The surface this minibinder covers belongs to an RluA family pseudouridine synthase from Gammaproteobacteria. It combines a strand of the target, leucines on a nearby helix, and loops that display aromatic rings and prolines.

Target sequence: MISLSLDRFIHYLDDDLVVINKPAGMPSVPGKNPHFPHNLYHWLQNEMPPIYVVHRLDTNTSGLIVFARTRRAQSLISQQFQNRHINKTYFALVQGRPKQNYIEVHYPIASDWPRRPLQKLDWNTGKPCLTQLIVAENRENHTLVELHPITGRSHQLRIHCALLGLPIVGCELYATPDPGAFGRFIPPLQVSDKQLHLHAAKLEITQPTTAERLIFEATAEFMK

Starting binder: MRYKKEYDGATAIAVVDKETGKLKLQLPLKNIKPEDIDKEVEKIVKYFKKTHPGVDFEIVFIK

Here is the predicted structure of the unmutated complex.
Amino acid sequence: MISLSLDRFIHYLDDDLVVINKPAGMPSVPGKNPHFPHNLYHWLQNEMPPIYVVHRLDTNTSGLIVFARTRRAQSLISQQFQNRHINKTYFALVQGRPKQNYIEVHYPIASDWPRRPLQKLDWNTGKPCLTQLIVAENRENHTLVELHPITGRSHQLRIHCALLGLPIVGCELYATPDPGAFGRFIPPLQVSDKQLHLHAAKLEITQPTTAERLIFEATAEFMK
Amino acid sequence: MRYKKEYDGATAIAVVDKETGKLKLQLPLKNIKPEDIDKEVEKIVKYFKKTHPGVDFEIVFIK
Repeated sequence: MISLSLDRFIHYLDDDLVVINKPAGMPSVPGKNPHFPHNLYHWLQNEMPPIYVVHRLDTNTSGLIVFARTRRAQSLISQQFQNRHINKTYFALVQGRPKQNYIEVHYPIASDWPRRPLQKLDWNTGKPCLTQLIVAENRENHTLVELHPITGRSHQLRIHCALLGLPIVGCELYATPDPGAFGRFIPPLQVSDKQLHLHAAKLEITQPTTAERLIFEATAEFMK
Repeated sequence: MRYKKEYDGATAIAVVDKETGKLKLQLPLKNIKPEDIDKEVEKIVKYFKKTHPGVDFEIVFIK
């Protein structure tokens, strides 16, 4: 048996689900490019089939992600996501310092199609979003914040922090606001978010067979 | 601009729920051209009336 480090990323395993502590830089699921097949879903399918997707993290976001191991579990866990019965806690290191210790962030978000994969603020066509931001620790030039995404739109945490004027450290996609179009961002010349300081640190989920409430926690180095 | 006195010295716009005092939105003014502030406030008010019907809120300029 090859110890290819998959076992070191498994945070929890039972008959219905597996929880992985995903490293930054690993895609959660296959992309459109077939020449780069390395992603967490395919790795799990090769090692422990069957595996079913129920949610995803951005490639450069680290931390807790859950996969289902049966179709029944996939259906039941997906319902928990849809009904917001899953509690997720992220931590991020943001540039600057929030003026309040608690902020509700309600910016509606839409895809910025000419500037894919960027998202934009759009009061008219954007989907309603909610992120709760809590200051965890003020540092010299940065602030550690706890983030609770109540909704789960693409790049929600990253763009919400950037729109607050508190971009996440290492987030190149949302580093440069467009001076000519408030709520949009200028695409970066180089795409590298390898040092993205965003981590999915806590996941609360109901085990679909036993109904037991499971709580998973994993820290990142920047949280310390 | 309709918010001339409030805008002077302000760094952000906020939406505050008048009943609870909770901050619902914070928008940095540095990313908005001064001539666009009235329009942006109008968009925010329209959005919150649509998504939070029955909630009594106000627009506050934060120093």

None of these binders was made or tested; their structures and binding effects are all predicted. The binder meets the target mainly through its second strand and its helix. Each mutant is built on, and compared with, the best design so far, called the reference. Swapped residues always belong to the binder.

At the start, binder Asn31 rests on target Phe182. Along the binder's helix, Lys43 touches target Trp123, Tyr47 touches target Pro108 and Trp123, and Phe48 touches target His106. Is a mutant with Asn31 to Val, Lys43 to His, Tyr47 to Asn and Phe48 to Asp worth synthesizing for tighter binding?

Prediction: No, it probably binds far worse. It cannot be placed reliably on the target. Trading two aromatic rings for small polar groups may strip the helix of its packing surface, though no swap is tested alone.

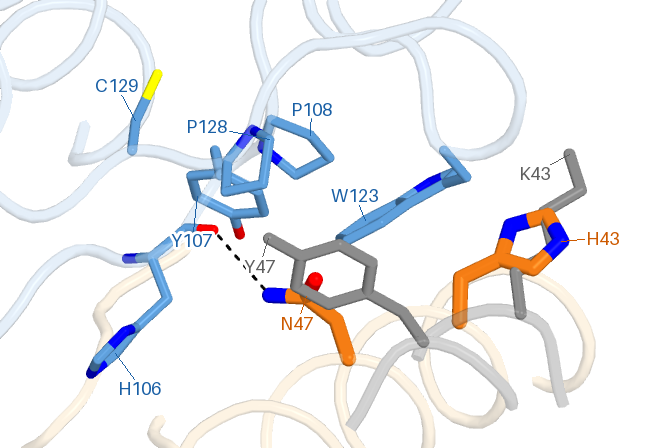
Tyr47 to Asn and Lys43 to His near target Pro108 and Trp123, with old side chains gray, new ones orange and target residues blue. Throughout, dashed lines are the polar contacts of just the one model drawn; only those that persist from model to model count as bonds in the text.

Binder Ile44 joins Lys43 and Tyr47 against target Trp123, while Phe48 meets target His106. Is binding up, down or flat after Lys43 to Arg, Ile44 to Arg, Tyr47 to Phe and Phe48 to Val?

Prediction: Far down. No dependable bound structure emerges. A plausible cause is that arginine at position 44 brings charge into a nonpolar contact, while valine offers less surface than phenylalanine.

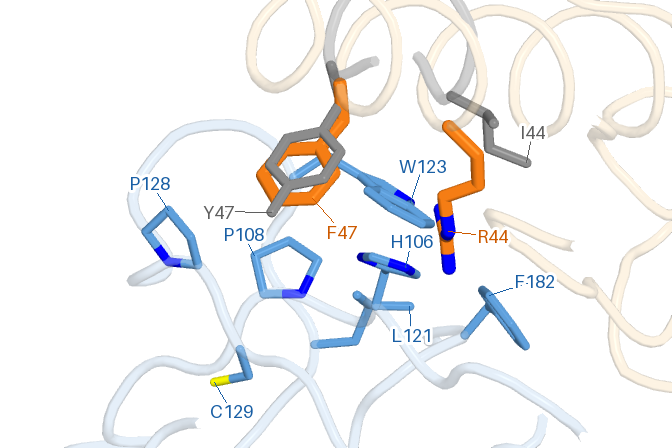
Tyr47 to Phe and Ile44 to Arg, overlaid on the reference pose near target Pro108 and Trp123.

Binder Gln26 hydrogen-bonds through its backbone to target Tyr107. In the binder's loops, Asn31 meets target Phe182, His52 grazes target His106, and Gly54 has no lasting contact. What happens to binding with Gln26 to Glu, Asn31 to Leu, His52 to Met and Gly54 to Asp?

Prediction: Binding probably improves, and this mutant becomes the reference. Glu26 keeps the backbone bond, Leu31 reaches target Leu163 as well as Phe182, Met52 settles against target His106, and Asp54 stays unengaged. Binder Leu25 gains contact with target His106, while Leu27 loses target Tyr107. Added nonpolar packing at positions 31 and 52 may explain the gain, but the four swaps share the credit.

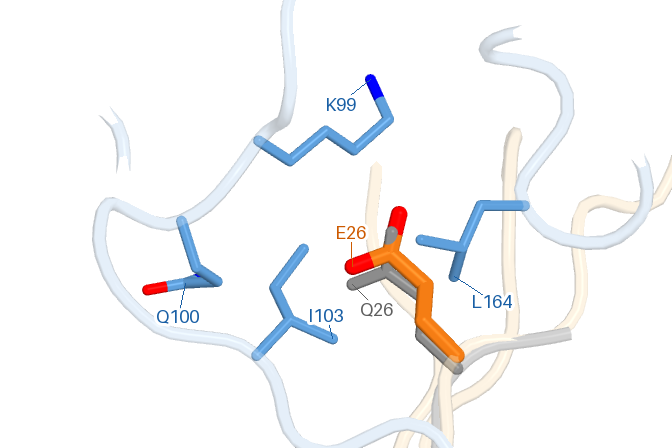
Gln26 to Glu, with target Lys99, Gln100, Ile103 and Leu164.

On the binder's second strand, Lys24 forms a salt bridge with target Glu104 and lies against target His106. Is Lys24 to Ala expected to enhance or reduce affinity?

Prediction: It is expected to reduce it. Alanine only brushes those two residues. It has neither lysine's charge nor its long chain, so the loss likely reflects the missing salt bridge and packing.

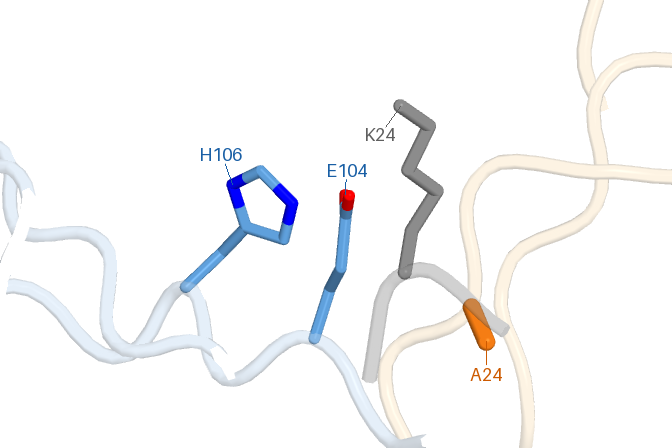
Lys24 to Ala beside target Glu104 and His106.

Binder Leu23 touches target Gln100 and shares a backbone hydrogen bond with target Glu104, while Lys33 skims target Pro179 and Gly180. Tyr47 covers target Pro108 and Trp123, and Met52 meets target His106. Would Leu23 to Lys, Lys33 to Arg, Tyr47 to Leu and Met52 to Asn be worth making for tighter binding?

Prediction: No, this mutant probably binds far worse. Its position on the target is uncertain, so contacts cannot explain the result. Losing the tyrosine ring and two nonpolar side chains may contribute.

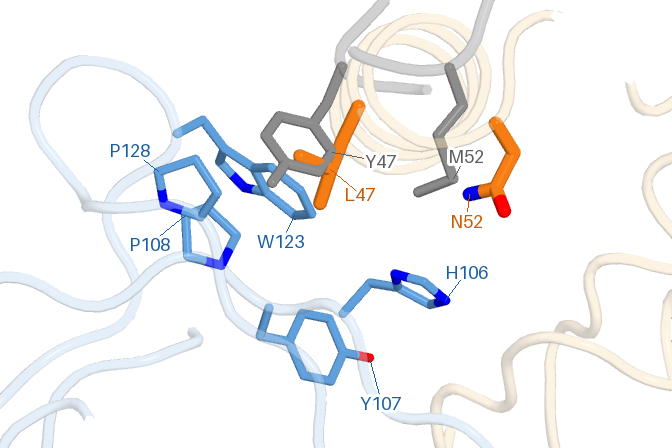
Tyr47 to Leu and Met52 to Asn near target His106, Pro108 and Trp123.

Binder Leu23 and Lys24 both engage target Glu104, and Leu25 lies on target His106 and Tyr107. From the helix, Glu40 hydrogen-bonds to target Trp123 and touches target Phe182. Up, down or flat: binding after Leu23 to His, Lys24 to Glu, Leu25 to Phe and Glu40 to Gln?

Prediction: Down, by a wide margin, with no trustworthy pose. Glutamate at position 24 would face the negative charge of target Glu104, making repulsion one possible cause among several.

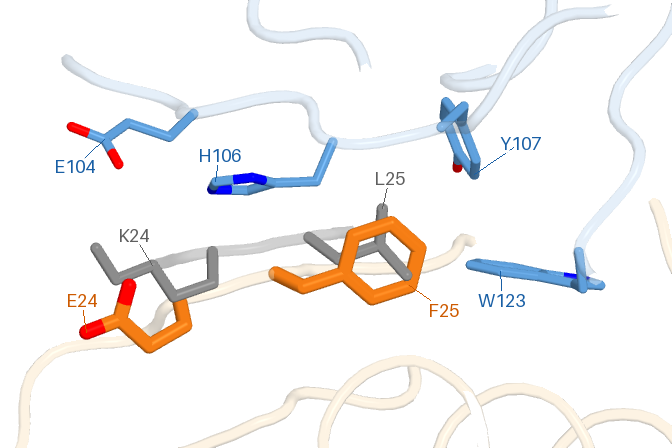
Leu25 to Phe and Lys24 to Glu, with target Glu104, His106, Tyr107 and Trp123.

What happens to binding when the only swap is Glu40 to Val, at the helix position that bonds to target Trp123 and leans on target Phe182?

Prediction: Binding probably deteriorates. Val40 makes no lasting contact with the target, although binder Leu27 regains target Tyr107. Valine's side chain is shorter and cannot accept a hydrogen bond from the tryptophan ring NH, which likely accounts for the loss.

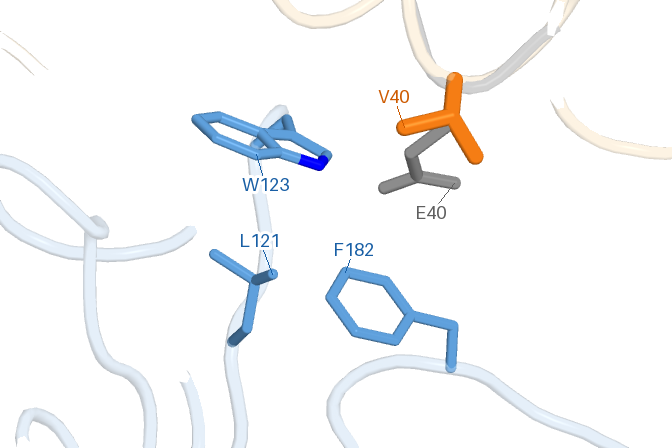
Glu40 to Val near target Leu121, Trp123 and Phe182.

Binder Leu27, on the second strand, sits against target Phe182. Should Leu27 to Val be affinity-enhancing or affinity-reducing?

Prediction: It is expected to be enhancing, and this mutant becomes the reference. Val27 touches both target Tyr107 and Phe182, and binder Leu25 picks up target Trp123. Valine branches close to the backbone and favors strands, so it may steady this segment and fit more neatly against the two rings.

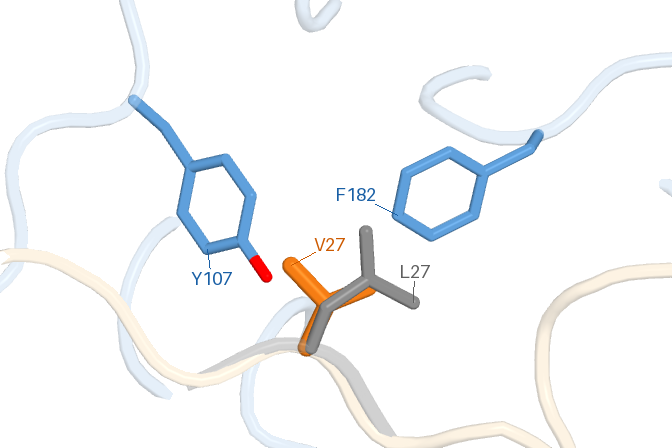
Leu27 to Val with target Tyr107 and Phe182.

In this reference, binder Lys24 still pairs with target Glu104 and rests on target His106. Is the Lys24 to Met mutant worth synthesizing if the goal is tighter binding?

Prediction: No, it probably binds worse. Methionine makes only glancing contact with either residue. It is nearly as long as lysine but uncharged, so this result and the alanine result together suggest that the positive charge matters.

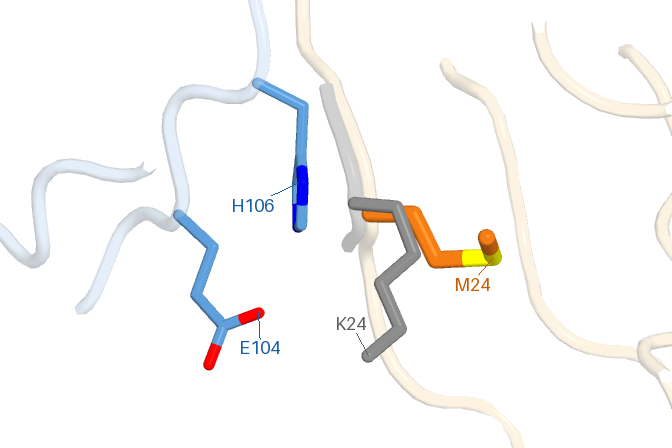
Lys24 to Met beside target Glu104 and His106.

Binder Glu26 bonds through its backbone to target Tyr107, and Val27 touches target Tyr107 and Phe182. Glu40 and Ile44 both meet target Trp123. Does binding go up, go down or stay flat after Glu26 to Met, Val27 to Ala, Glu40 to Arg and Ile44 to Phe?

Prediction: It goes sharply down, and the complex cannot be modelled with confidence. Alanine may leave a gap, arginine cannot replace glutamate as a hydrogen-bond acceptor, and phenylalanine may crowd the tryptophan. These effects cannot be separated here.

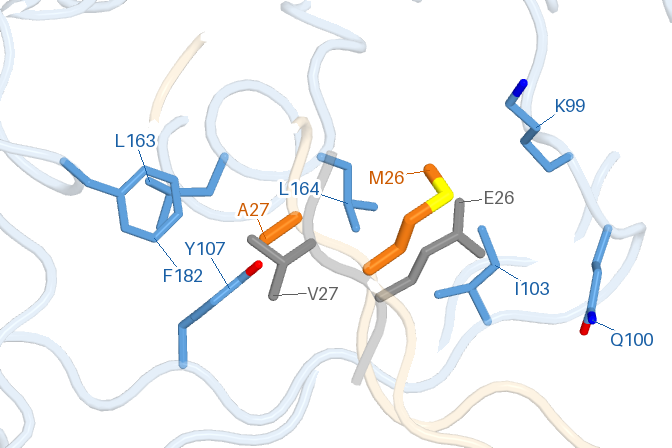
Glu26 to Met and Val27 to Ala near target Lys99, Tyr107 and Phe182.

Beyond Glu26 and its bond to target Tyr107, binder Pro28 lies on target Leu163 and Leu164. Lys30 grazes target Gly165, and Leu31 nestles among target Leu163, Pro177 and Phe182. How does binding respond to Glu26 to Gln, Pro28 to Glu, Lys30 to His and Leu31 to Lys?

Prediction: It probably deteriorates greatly. No reliable binding arrangement is found. Positions 28 and 31 face a nonpolar patch, where charged side chains would likely shed water without finding a partner.

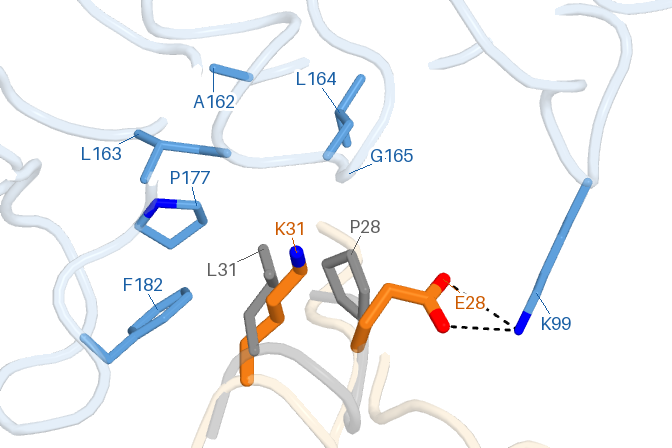
Leu31 to Lys and Pro28 to Glu near target Leu163, Leu164, Pro177 and Phe182.

Binder Lys5 sits in a loop with no regular target contact. Lys24 pairs with target Glu104, Ile44 touches target Trp123, and Met52 touches target His106. Are Lys5 to Pro, Lys24 to Leu, Ile44 to Val and Met52 to Phe together expected to enhance or reduce affinity?

Prediction: They are expected to reduce it. Pro5 stays unengaged, Val44 and Phe52 keep the same partners, and binder Thr51 gains target Pro128. Leu24 only skims target Glu104, Val105 and His106. The lost salt bridge is the likeliest cause, given the single swaps at this position.

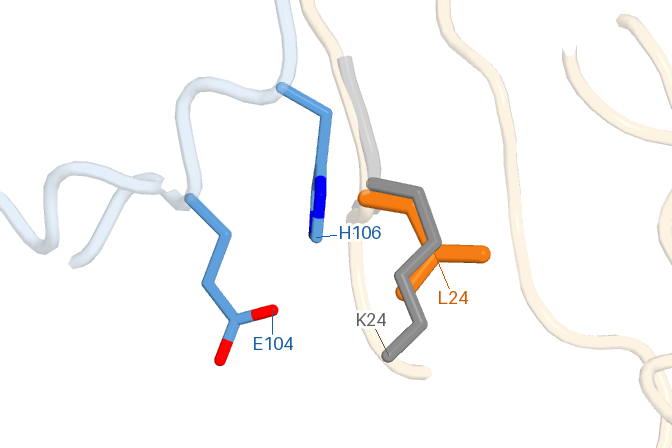
Lys24 to Leu beside target Glu104 and His106.

In the reference's loops, Lys22 has no lasting contact, and Leu23 now only brushes target Gln100 and Glu104. Lys30 grazes target Gly165, and Lys33 skims target Pro179 and Gly180. For tighter binding, is it worth making Lys22 to Leu, Leu23 to Ile, Lys30 to Arg and Lys33 to Leu?

Prediction: Yes, it likely binds better, and it becomes the reference. Leu22 lies against target Tyr102 and Glu104, while Ile23 touches target Gln100 and bonds backbone to backbone with target Glu104. Arg30 hydrogen-bonds to the backbone of target Gly165, Leu33 remains peripheral, and binder Leu25 gains target Val105. The swaps seem to secure both ends of the binder's strand, though none can be credited alone.

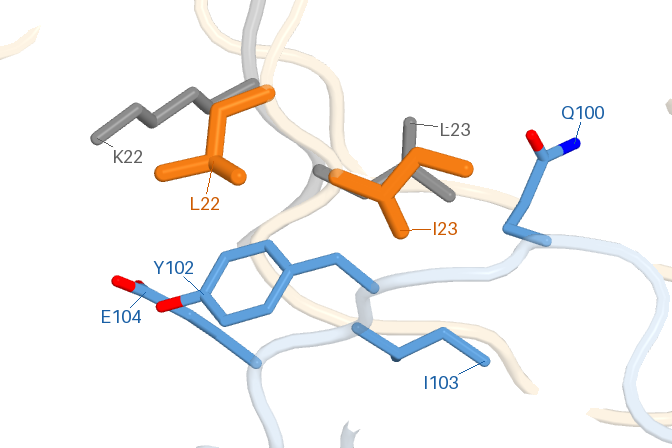
Leu23 to Ile and Lys22 to Leu, with target Gln100, Tyr102, Ile103 and Glu104.

Binder Leu22, Ile23 and Lys24 now all engage target Glu104, while Glu40 meets target Trp123 and Phe182. Is binding up, down or flat after Leu22 to Lys, Ile23 to Val, Lys24 to Leu and Glu40 to Thr?

Prediction: Far down. Lys22 forms its own salt bridge with target Glu104, but Val23 and Leu24 hardly reach the target and Thr40 disengages. Binder Leu25 loses target Val105, while Leu33 gains target Pro179. The relocated salt bridge apparently cannot offset the combined losses.

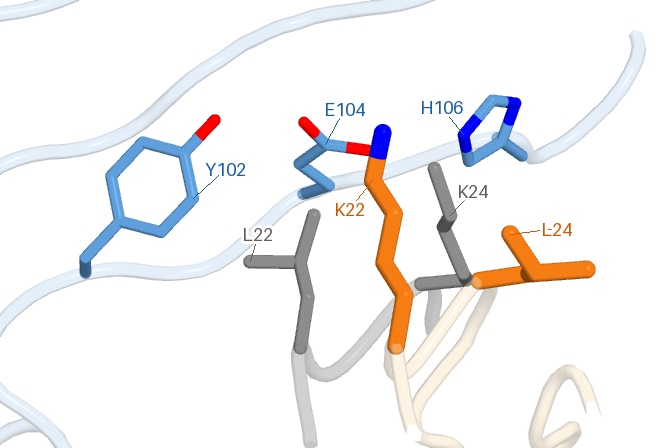
Lys24 to Leu and Leu22 to Lys near target Tyr102, Glu104 and His106.

On the binder's first strand, Thr11 hydrogen-bonds to target Lys99. Lys24 pairs with target Glu104, Tyr47 covers target Pro108 and Trp123, and Met52 rests on target His106. What happens to binding with Thr11 to Ser, Lys24 to Leu, Tyr47 to Phe and Met52 to His?

Prediction: It probably deteriorates greatly. Ser11 and Phe47 preserve their contacts, but Leu24 lacks the salt bridge, His52 only grazes target His106, and binder Leu22 loses target Glu104. Weakening this region likely outweighs new contacts from binder Leu33 to target Pro179 and from the backbone of binder Lys63 to target Lys99.

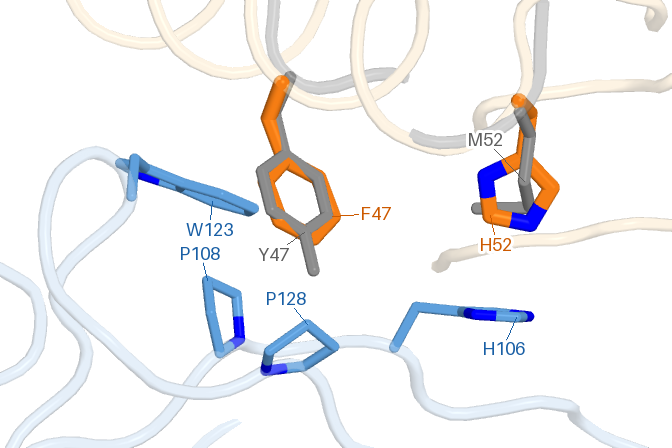
Tyr47 to Phe and Met52 to His near target His106, Pro108 and Trp123.

Binder Leu22 touches target Tyr102 and Glu104, Lys24 pairs with that glutamate, Arg30 bonds to target Gly165, and Met52 meets target His106. Should Leu22 to Lys, Lys24 to Leu, Arg30 to Lys and Met52 to His enhance or reduce affinity?

Prediction: They are expected to reduce it greatly. Lys22 and His52 make no lasting contact, and Leu24 and Lys30 touch only lightly. Binder Ile23 loses its backbone bond and Leu25 loses target Val105, although Leu33 gains target Pro179. Both ends of the strand appear to loosen, and lysine at position 22 looks like an unreliable substitute for Lys24.

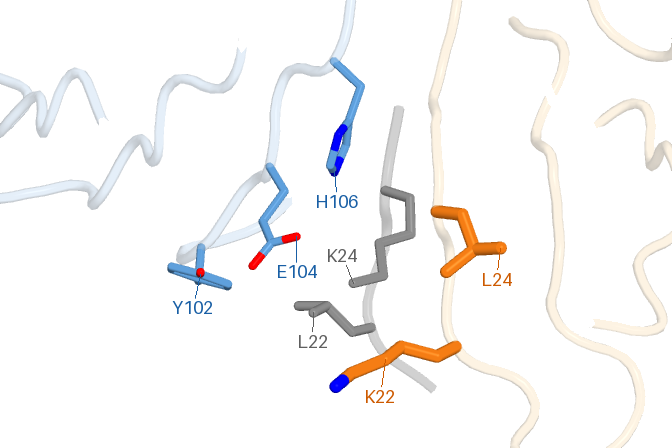
Lys24 to Leu and Leu22 to Lys, shown with target Tyr102, Glu104 and His106.

The best design overall carries Lys22 to Leu, Leu23 to Ile, Gln26 to Glu, Leu27 to Val, Lys30 to Arg, Asn31 to Leu, Lys33 to Leu, His52 to Met and Gly54 to Asp. It is predicted to bind far better than the starting binder, and its interface is modelled with confidence.

Final binder: MRYKKEYDGATAIAVVDKETGLIKLEVPLRLILPEDIDKEVEKIVKYFKKTMPDVDFEIVFIK

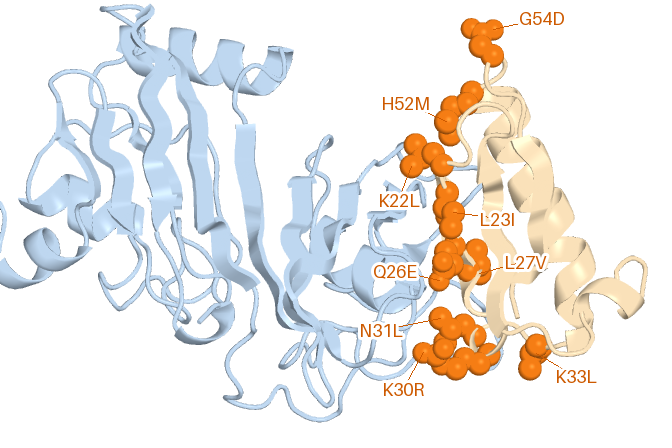
The whole final complex, with the target pale blue, the binder pale orange and side chains that differ from the start as orange spheres.

The predictions favor a binder strand held by backbone hydrogen bonds from position 23 to target Glu104 and from position 26 to target Tyr107. Single swaps give the clearest side-chain preferences: positively charged Lys24 facing target Glu104, compact Val27 against target Tyr107 and Phe182, and Glu40 accepting a hydrogen bond from target Trp123.

With less certainty, the combined swaps favor nonpolar residues at binder positions 22 and 23, Pro28 and Leu31 on the patch around target Leu163, Leu164 and Phe182, Arg30 reaching target Gly165, and Met52 on target His106. The best design also keeps Leu25 along target Val105 to Tyr107, and a hydrophobic helix face of Ile44, Tyr47 and Phe48 over target Trp123, Pro108 and His106. The predictions argue against removing the positive charge at position 24, losing the acceptor at position 40, or putting charged or small polar groups into these nonpolar contacts.